An arginine juts from a helix of the STAS/SEC14 domain-containing protein from Rufibacter, between the CDR-H2 and CDR-H3 loops of a designed antibody Fv. Nearby lie a patch of aromatic and leucine side chains and a loop bearing lysines. All structures and binding changes described here are computational predictions, not experimental observations.

Target: MDPVETESFKVLLNESHQIGILIWKREISLEECQQGLRELFYLLDEHELGKCLIDTNHRGELSSEAEEWEISLLQNDKLTFKAKELHIALLMSEEKYQKMIHDYSLDRVCKYNLPIKINYFTHNEEAMDWLIHEPPVNSK

Starting design: VH: QVQLVQSGAEVKKPGASVKVSCKAFGYTVTDYGMHWVRQAPGQGLEWVGWITFADGKTKYAQKFQGRVTMTRDTSISTAYMELSRLRSDDTAVYYCARGDPVFPHPTLDVWGQGTMVTVSS VL: DIQMTQSPSSVSASVGDRVTIACRASQDIYKQLNWYQQRPGKAPQLLIYAADYLESGVPSRFSGSGSGTDFTLTINSLQPEDFATYYCQQGDLYSSTFGGGTKLEIK

Predicted structure:
Amino acid sequence: MDPVETESFKVLLNESHQIGILIWKREISLEECQQGLRELFYLLDEHELGKCLIDTNHRGELSSEAEEWEISLLQNDKLTFKAKELHIALLMSEEKYQKMIHDYSLDRVCKYNLPIKINYFTHNEEAMDWLIHEPPVNSK
Amino acid sequence: QVQLVQSGAEVKKPGASVKVSCKAFGYTVTDYGMHWVRQAPGQGLEWVGWITFADGKTKYAQKFQGRVTMTRDTSISTAYMELSRLRSDDTAVYYCARGDPVFPHPTLDVWGQGTMVTVSS
Amino acid sequence: DIQMTQSPSSVSASVGDRVTIACRASQDIYKQLNWYQQRPGKAPQLLIYAADYLESGVPSRFSGSGSGTDFTLTINSLQPEDFATYYCQQGDLYSSTFGGGTKLEIK
Repeated sequence: MDPVETESFKVLLNESHQIGILIWKREISLEECQQGLRELFYLLDEHELGKCLIDTNHRGELSSEAEEWEISLLQNDKLTFKAKELHIALLMSEEKYQKMIHDYSLDRVCKYNLPIKINYFTHNEEAMDWLIHEPPVNSK
Repeated sequence: QVQLVQSGAEVKKPGASVKVSCKAFGYTVTDYGMHWVRQAPGQGLEWVGWITFADGKTKYAQKFQGRVTMTRDTSISTAYMELSRLRSDDTAVYYCARGDPVFPHPTLDVWGQGTMVTVSS
Repeated sequence: DIQMTQSPSSVSASVGDRVTIACRASQDIYKQLNWYQQRPGKAPQLLIYAADYLESGVPSRFSGSGSGTDFTLTINSLQPEDFATYYCQQGDLYSSTFGGGTKLEIK
């Protein structure tokens, strides 16, 4: 499967482990944030995937507009997915990781139709290992 | 508080075009997309397409591809649907409805009041 | 594309009755199903999302159930204001579809 790539992001499928991957290549606007997440979620839906990795190492800090939108998205009680469970590994710098764990936890459970687990990592290998060993919901 | 208000009824002849507007109130429009759904007299609901406010991404049902254009003006929180080369079977009430801009399975939680478009010779 | 089939197309019932409306998807959609109510001359309104969660303000006599391909909407103790048409819906951004609708007539 060919990756989708723009100046701001790259979305690809790890076919051997059935993991969707979104890589942010630079700082992004709200528009670019929505574009990249839309491509990732289309990939997850098309392949009925319950696992993804989002690499934020090169994204920088989100604008207030994009950050507020992301928060509202996670709090939206009417989100629906085909996958029965969604595991998201967020890859970030050590510095941002330390700031985040001192500020608050982002670990949430969606109460609607899709439980969401979000875990945070500073090393790609650990993120992939966690995703590989968590059982996905699969509709084969 | 969240509300969608649509433009008034239209009467058109076959071959003409119509542009329906939908103005949003009470929420940040760039956080959402707008769907369009129509209903012919005595018939069920039919999805036409959607548009996102932030980047203007669109998707149209294949039946309408090439005849429908959806646009938006973020500065006045308004979405538009234009349908061209109208036929008598395009006579319907056209609804706008709010949905998510990134997830592929929309829940349409707020609907406009509908705009009757009548196409008659 | 996913096809949504509703049955029955219409039903006539008395106030106080229990009514069940069925919706079938052509393939497994897990719980990705919404129900809408449309009263005569009005826009549709979201009634139930994710197969079995009631939208805020919807009376508790309404309930949804199902997973996979077979879904039901149930109205316990039917009231006169429940005279309406009911639609199920499963959306894919490439082929969002509604069921054909079920018209509920109060006898």

H: and L: mark the antibody's heavy and light chains, and unprefixed residues belong to the target. Numbering is sequential along each chain. Every mutant is built on the current lead, initially the starting design.

Q: What does H:D55N/H:T107E do? H:Asp55 forms a salt bridge with Arg38, hydrogen-bonds to Gln35 and touches Glu31, while H:Thr107 rests against Lys78.

A: The pair is predicted to weaken binding greatly, and no reliable pose emerges. Losing the charge opposite Arg38 is a plausible cause, though the two substitutions cannot be separated.

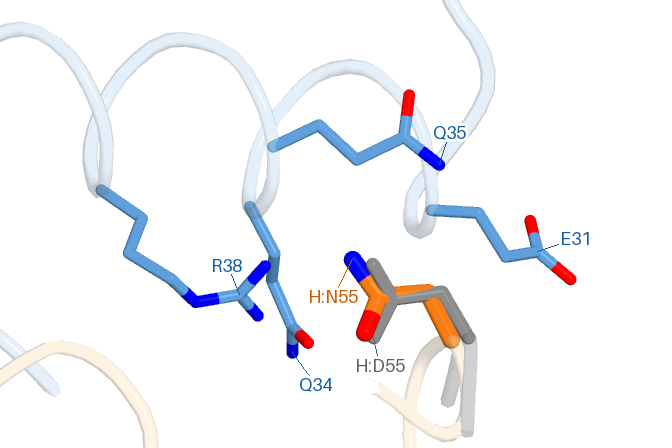
H:D55N overlaid on the earlier pose near Glu31, Gln35 and Arg38, with the old side chain gray, the new one orange and target residues blue. Here and below, any dashes link polar atoms that lie close in one sampled model; the description keeps to bonds found in a majority of the models.

Q: How does L:Y49I fare? This framework tyrosine lies against Asp77, Lys78 and Tyr112.

A: It comes out far behind in the prediction, with its placement uncertain. Isoleucine probably cannot match the ring's reach and broad face along the target's loop.

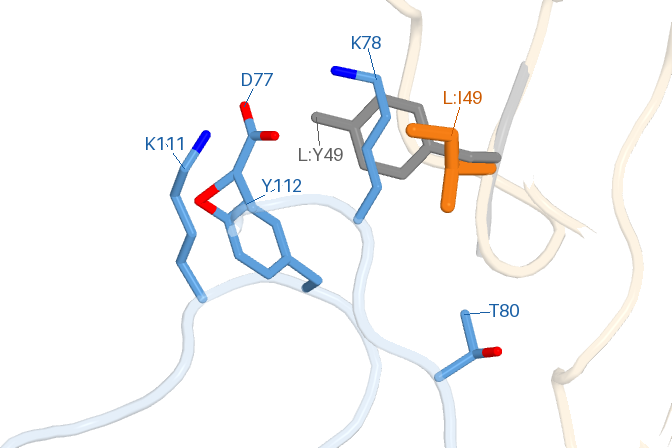
L:Y49I overlaid on the earlier pose near Asp77, Lys78 and Tyr112.

Q: In CDR-H3, H:Phe103 nestles among Phe41, Leu79 and Phe81. What follows from H:F103R?

A: The substitution is computed to be strongly unfavorable, so the starting design remains the lead. No dependable pose is available, but a long, positive side chain likely suits neither these nonpolar residues nor nearby Lys78.

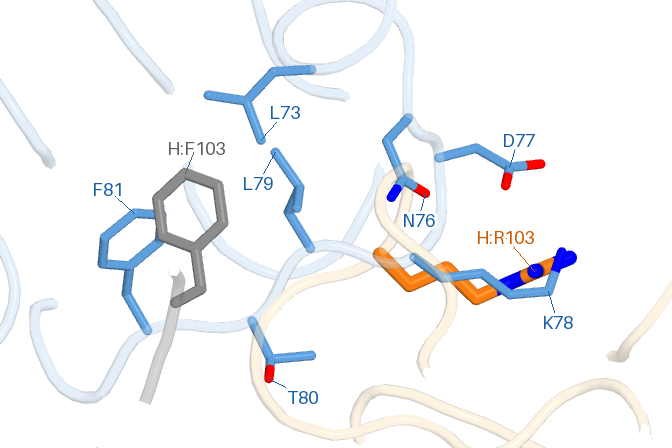
H:F103R overlaid on the earlier pose near Lys78, Leu79 and Phe81.

Q: What about H:F103N/L:Y53R, which replaces that same phenylalanine and a CDR-L2 tyrosine that grazes Lys111?

A: This mutant comes out far ahead in the prediction and becomes the current lead. H:Asn103 touches Leu79 and hydrogen-bonds to the Lys78 backbone, while L:Arg53 bonds to the Asp77 backbone. H:Pro104 trades Tyr42 for Phe81. Pairing with the loop's backbone may explain the gain, but neither substitution can be credited alone.

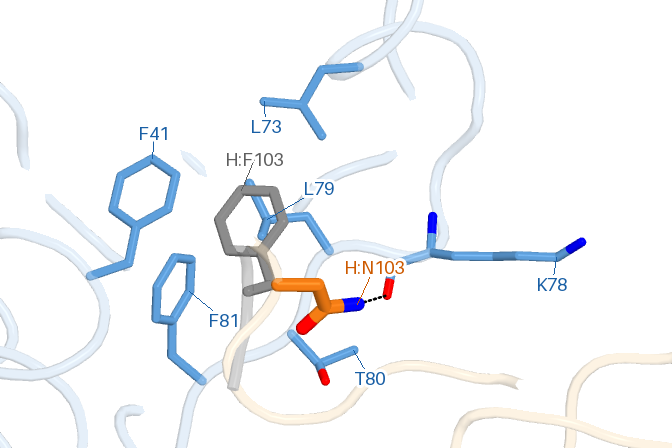
H:F103N with Phe41, Lys78, Leu79 and Phe81.

Q: H:Ala54 touches Glu31; H:Pro104 meets Phe41, Asp45 and Phe81; H:Thr107 brushes Lys78; and L:Tyr94 leans on Tyr42. What happens with H:A54G/H:P104L/H:T107F/L:Y94S?

A: Binding is predicted to weaken sharply, and the complex cannot be placed reliably. Removing the proline may loosen CDR-H3, and serine offers less surface than tyrosine, but any of the four could be responsible.

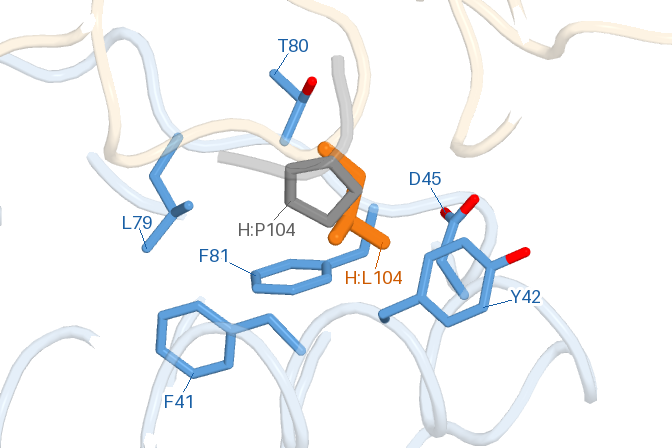
H:P104L overlaid on the earlier pose near Phe41, Asp45 and Phe81.

Q: H:Asp100 only just reaches Leu73. What does one more methylene, H:D100E, do?

A: It is computed to be highly unfavorable. The glutamate merely skims Trp69 and Leu73, and H:Pro104 loses Phe81. In this setting the longer acid may disturb the loop without finding a polar partner, although the contacts hardly explain so large a drop.

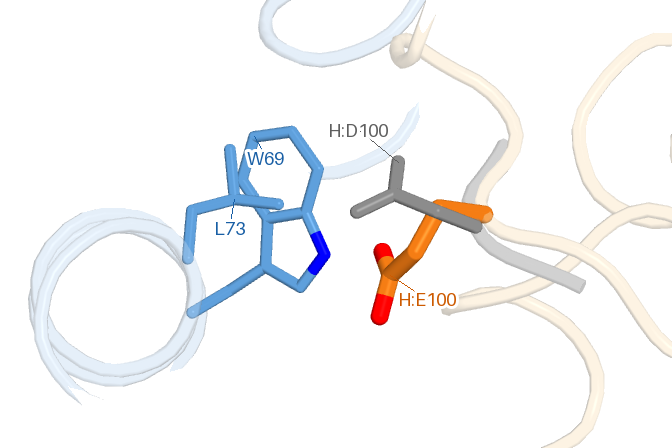
H:D100E with Trp69 and Leu73.

Q: In the current lead, L:Leu93 of CDR-L3 sits against Arg38. How does L:L93Q compare?

A: It is predicted to strengthen binding and is carried forward. L:Gln93 lies on Tyr42, L:Tyr94 leaves that ring to bond with the Arg38 backbone, and H:Val102 gains Leu37. These shifts apparently outweigh the costs: H:Pro104 loses Phe81, L:Gln32 loses its bond to the Phe81 backbone, and L:Asp92 approaches the like-charged Asp45.

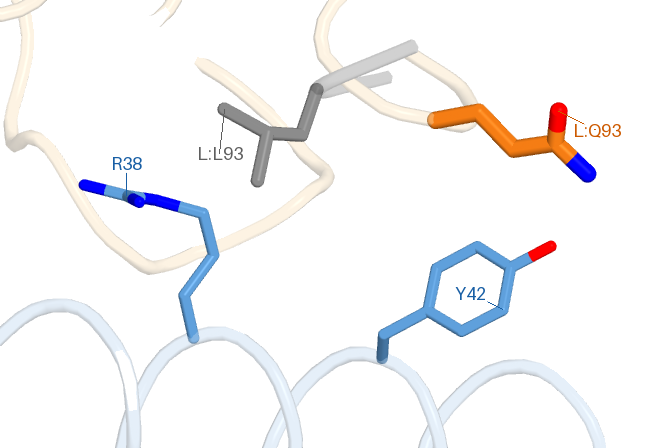
L:L93Q with Arg38 and Tyr42.

Q: H:Asp31 rests on Trp69 and bonds to it through a backbone group, while H:His105 touches and hydrogen-bonds to Asp45. What is the effect of H:D31S/H:H105G?

A: The prediction puts this mutant far behind. H:Ser31 only brushes Gln34 and Trp69, and H:Gly105 holds no lasting contact. H:Pro101 loses Trp69, H:Val102 loses Leu37, and CDR-L1 contacts shift. Trimming both side chains probably leaves the heavy-chain loops less well seated.

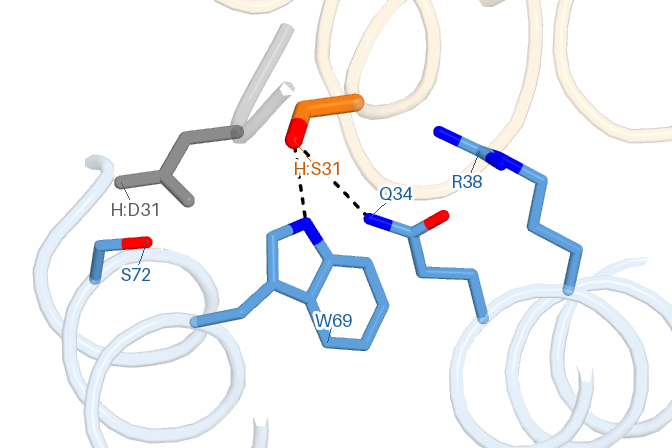
H:D31S with Gln34 and Trp69.

Q: L:Gln32 in CDR-L1 contacts Lys82. Does L:Q32T change anything?

A: Predicted binding is essentially unchanged, and the lead keeps glutamine. Threonine touches Thr80 and Lys82, and H:His105 gains Lys82. L:Tyr30 picks up Ala83 and Lys84 but loses a hydrogen bond to Glu48, so gains and losses may cancel.

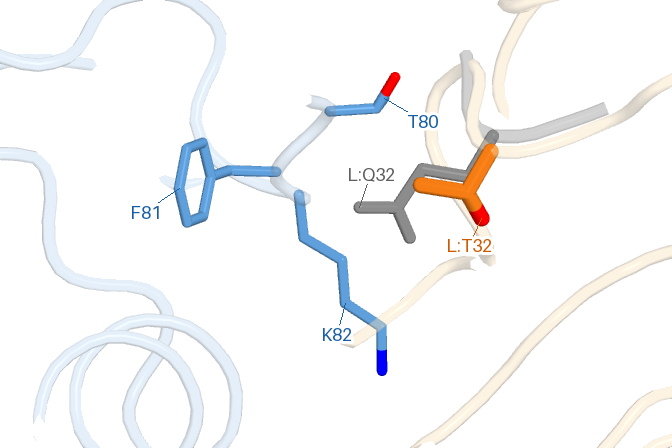
L:Q32T with Thr80, Phe81 and Lys82.

Q: H:Asn103 lies against Leu79, while L:Tyr30 bonds to Glu48 and touches Lys82. Where does H:N103M/L:Y30Q land?

A: Far behind in the prediction, without a trustworthy pose. Methionine lacks the amide that can pair with the target's backbone, which may matter, though the missing tyrosine could also contribute.

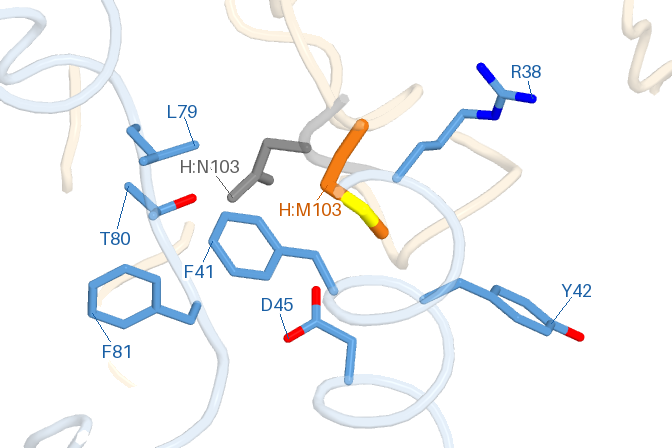
H:N103M with Phe41, Leu79, Thr80 and Phe81.

Q: H:Thr30 makes a backbone hydrogen bond to Gln34, and H:Thr52 scarcely reaches Arg38. What comes of H:T30I/H:T52S?

A: Together they are computed to be very unfavorable. H:Ile30 keeps the bond and adds Leu30, and H:Ser52 bonds to Arg38, yet H:Pro101 loses Trp69 and H:Val102 loses Leu37. The new contacts may come at the expense of more valuable CDR-H3 packing.

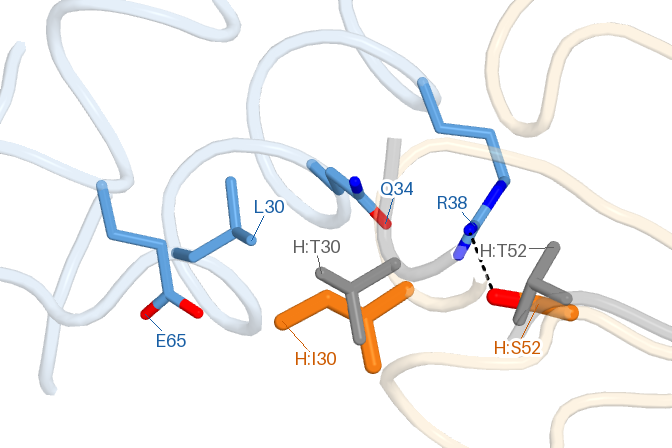
H:T30I/H:T52S with Leu30, Gln34 and Arg38.

Q: How does H:T30V/H:K57G/L:Y49T/L:Q93S perform? H:Thr30 has its bond to Gln34, H:Lys57 lies along Arg38, L:Tyr49 bonds to Asp77 and touches Lys78, and L:Gln93 meets Tyr42.

A: The set is predicted to weaken binding severely, leaving the pose unresolved. Losing L:Tyr49 is a reasonable suspect, given L:Y49I, but the other three substitutions may add to the damage.

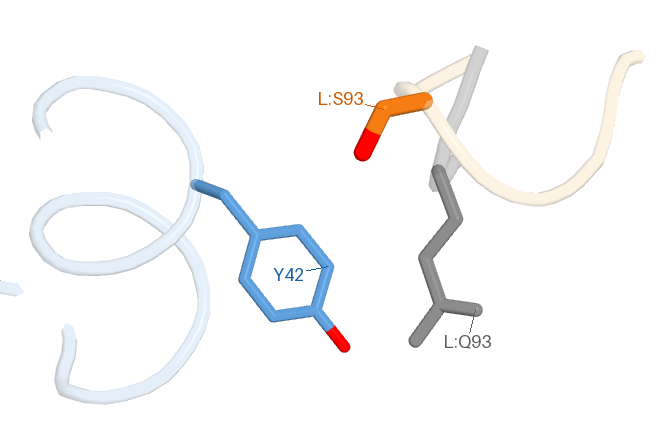
L:Q93S overlaid on the earlier pose near Tyr42.

Q: What about H:T30S/H:D55S/H:N103I/H:H105V? In that order, the old residues bond to Gln34, form a salt bridge with Arg38, touch Leu79 and bond to Asp45.

A: This combination is computed to be strongly unfavorable and yields no convincing pose. It removes an acid and two polar CDR-H3 side chains, so lost polar pairing is a likely cause, with each share unknown.

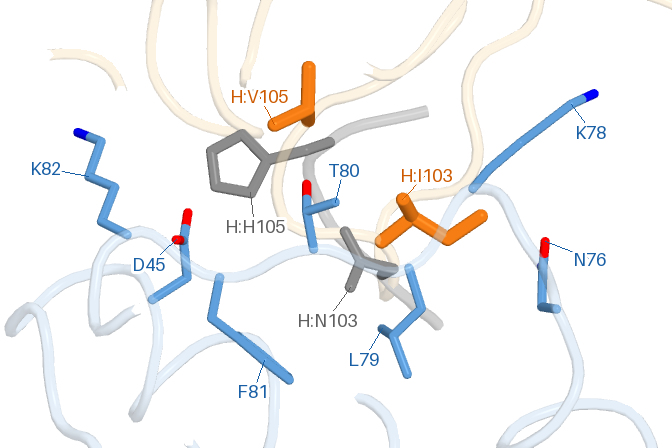
H:N103I/H:H105V overlaid on the earlier pose near Asp45, Leu79 and Thr80.

Q: H:Lys57 contacts Arg38, H:Asp100 touches Leu73, L:Tyr30 engages Glu48 and Lys82, and L:Gln93 rests on Tyr42. What does H:K57Y/H:D100E/L:Y30A/L:Q93L do?

A: It comes out ahead in the prediction and takes the lead. H:Tyr57 lies on Arg38, H:Glu100 keeps Leu73 and bonds to Asn76, L:Ala30 retains Lys82, and L:Leu93 spans Tyr42, Asp45 and Glu46. H:Pro104 regains Phe81, H:His105 meets Thr80 and L:Gln32 bonds to Asp45, while L:Tyr49 loses its bond to Asp77.

H:D100E alone was computed to be unfavorable, and leucine earlier trailed glutamine at L:93. Their effects may depend on their surroundings, as the glutamate's new partner suggests, or the other substitutions may compensate for them.

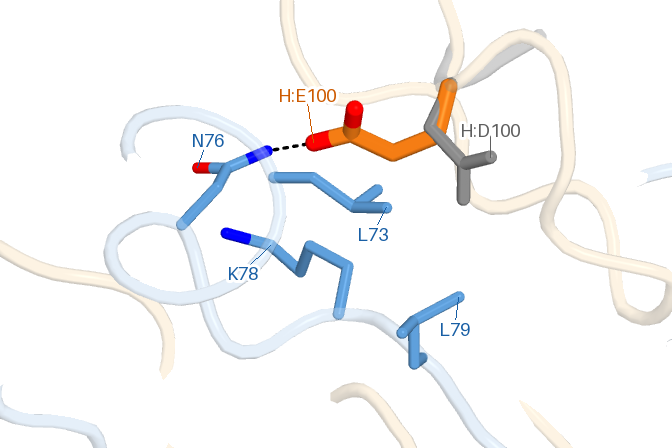
H:D100E with Leu73 and Asn76.

The best design overall carries H:K57Y/H:D100E/H:F103N/L:Y30A/L:Y53R. It comes out far ahead of the start in the prediction, with a confidently modelled interface.

Final design: VH: QVQLVQSGAEVKKPGASVKVSCKAFGYTVTDYGMHWVRQAPGQGLEWVGWITFADGYTKYAQKFQGRVTMTRDTSISTAYMELSRLRSDDTAVYYCARGEPVNPHPTLDVWGQGTMVTVSS VL: DIQMTQSPSSVSASVGDRVTIACRASQDIAKQLNWYQQRPGKAPQLLIYAADRLESGVPSRFSGSGSGTDFTLTINSLQPEDFATYYCQQGDLYSSTFGGGTKLEIK

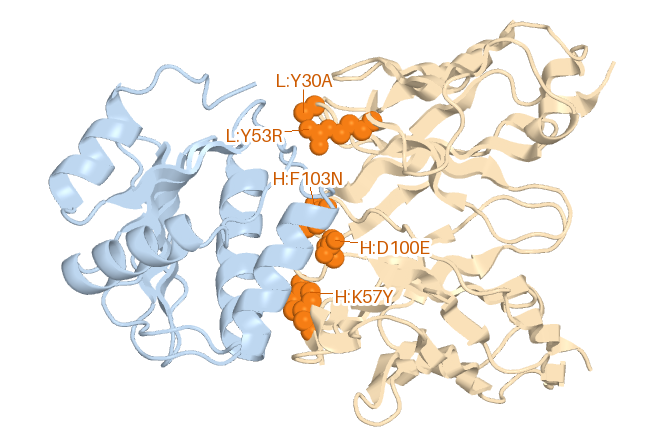
The final complex, with the target pale blue, the binder pale orange and side chains that differ from the start as orange spheres.

The predictions favor a binder centered on CDR-H3. Compact nonpolar residues, H:Pro101, H:Val102 and H:Pro104, cover the patch formed by Leu37, Phe41, Trp69, Leu73 and Phe81. Between them, the small amide of H:Asn103 pairs with the backbone of Lys78 and Thr80. The target's loops also meet aromatic L:Tyr49, acidic L:Glu55 opposite Lys78, and the hydrogen-bond donor L:Arg53, whose contribution cannot be separated from that of H:Asn103. Arg38 is met by an acid, H:Asp55, and by the rings of H:Tyr57 and L:Tyr94.

The clearest things to avoid are arginine at H:103 and isoleucine in place of L:Tyr49. Combined substitutions argue more tentatively against neutralizing H:Asp55, making H:103 nonpolar, or replacing H:Thr30, H:Pro104 or H:His105. L:32 accepts glutamine or threonine, while the side chains favored at H:100 and L:93 are best judged together with the rest of the interface.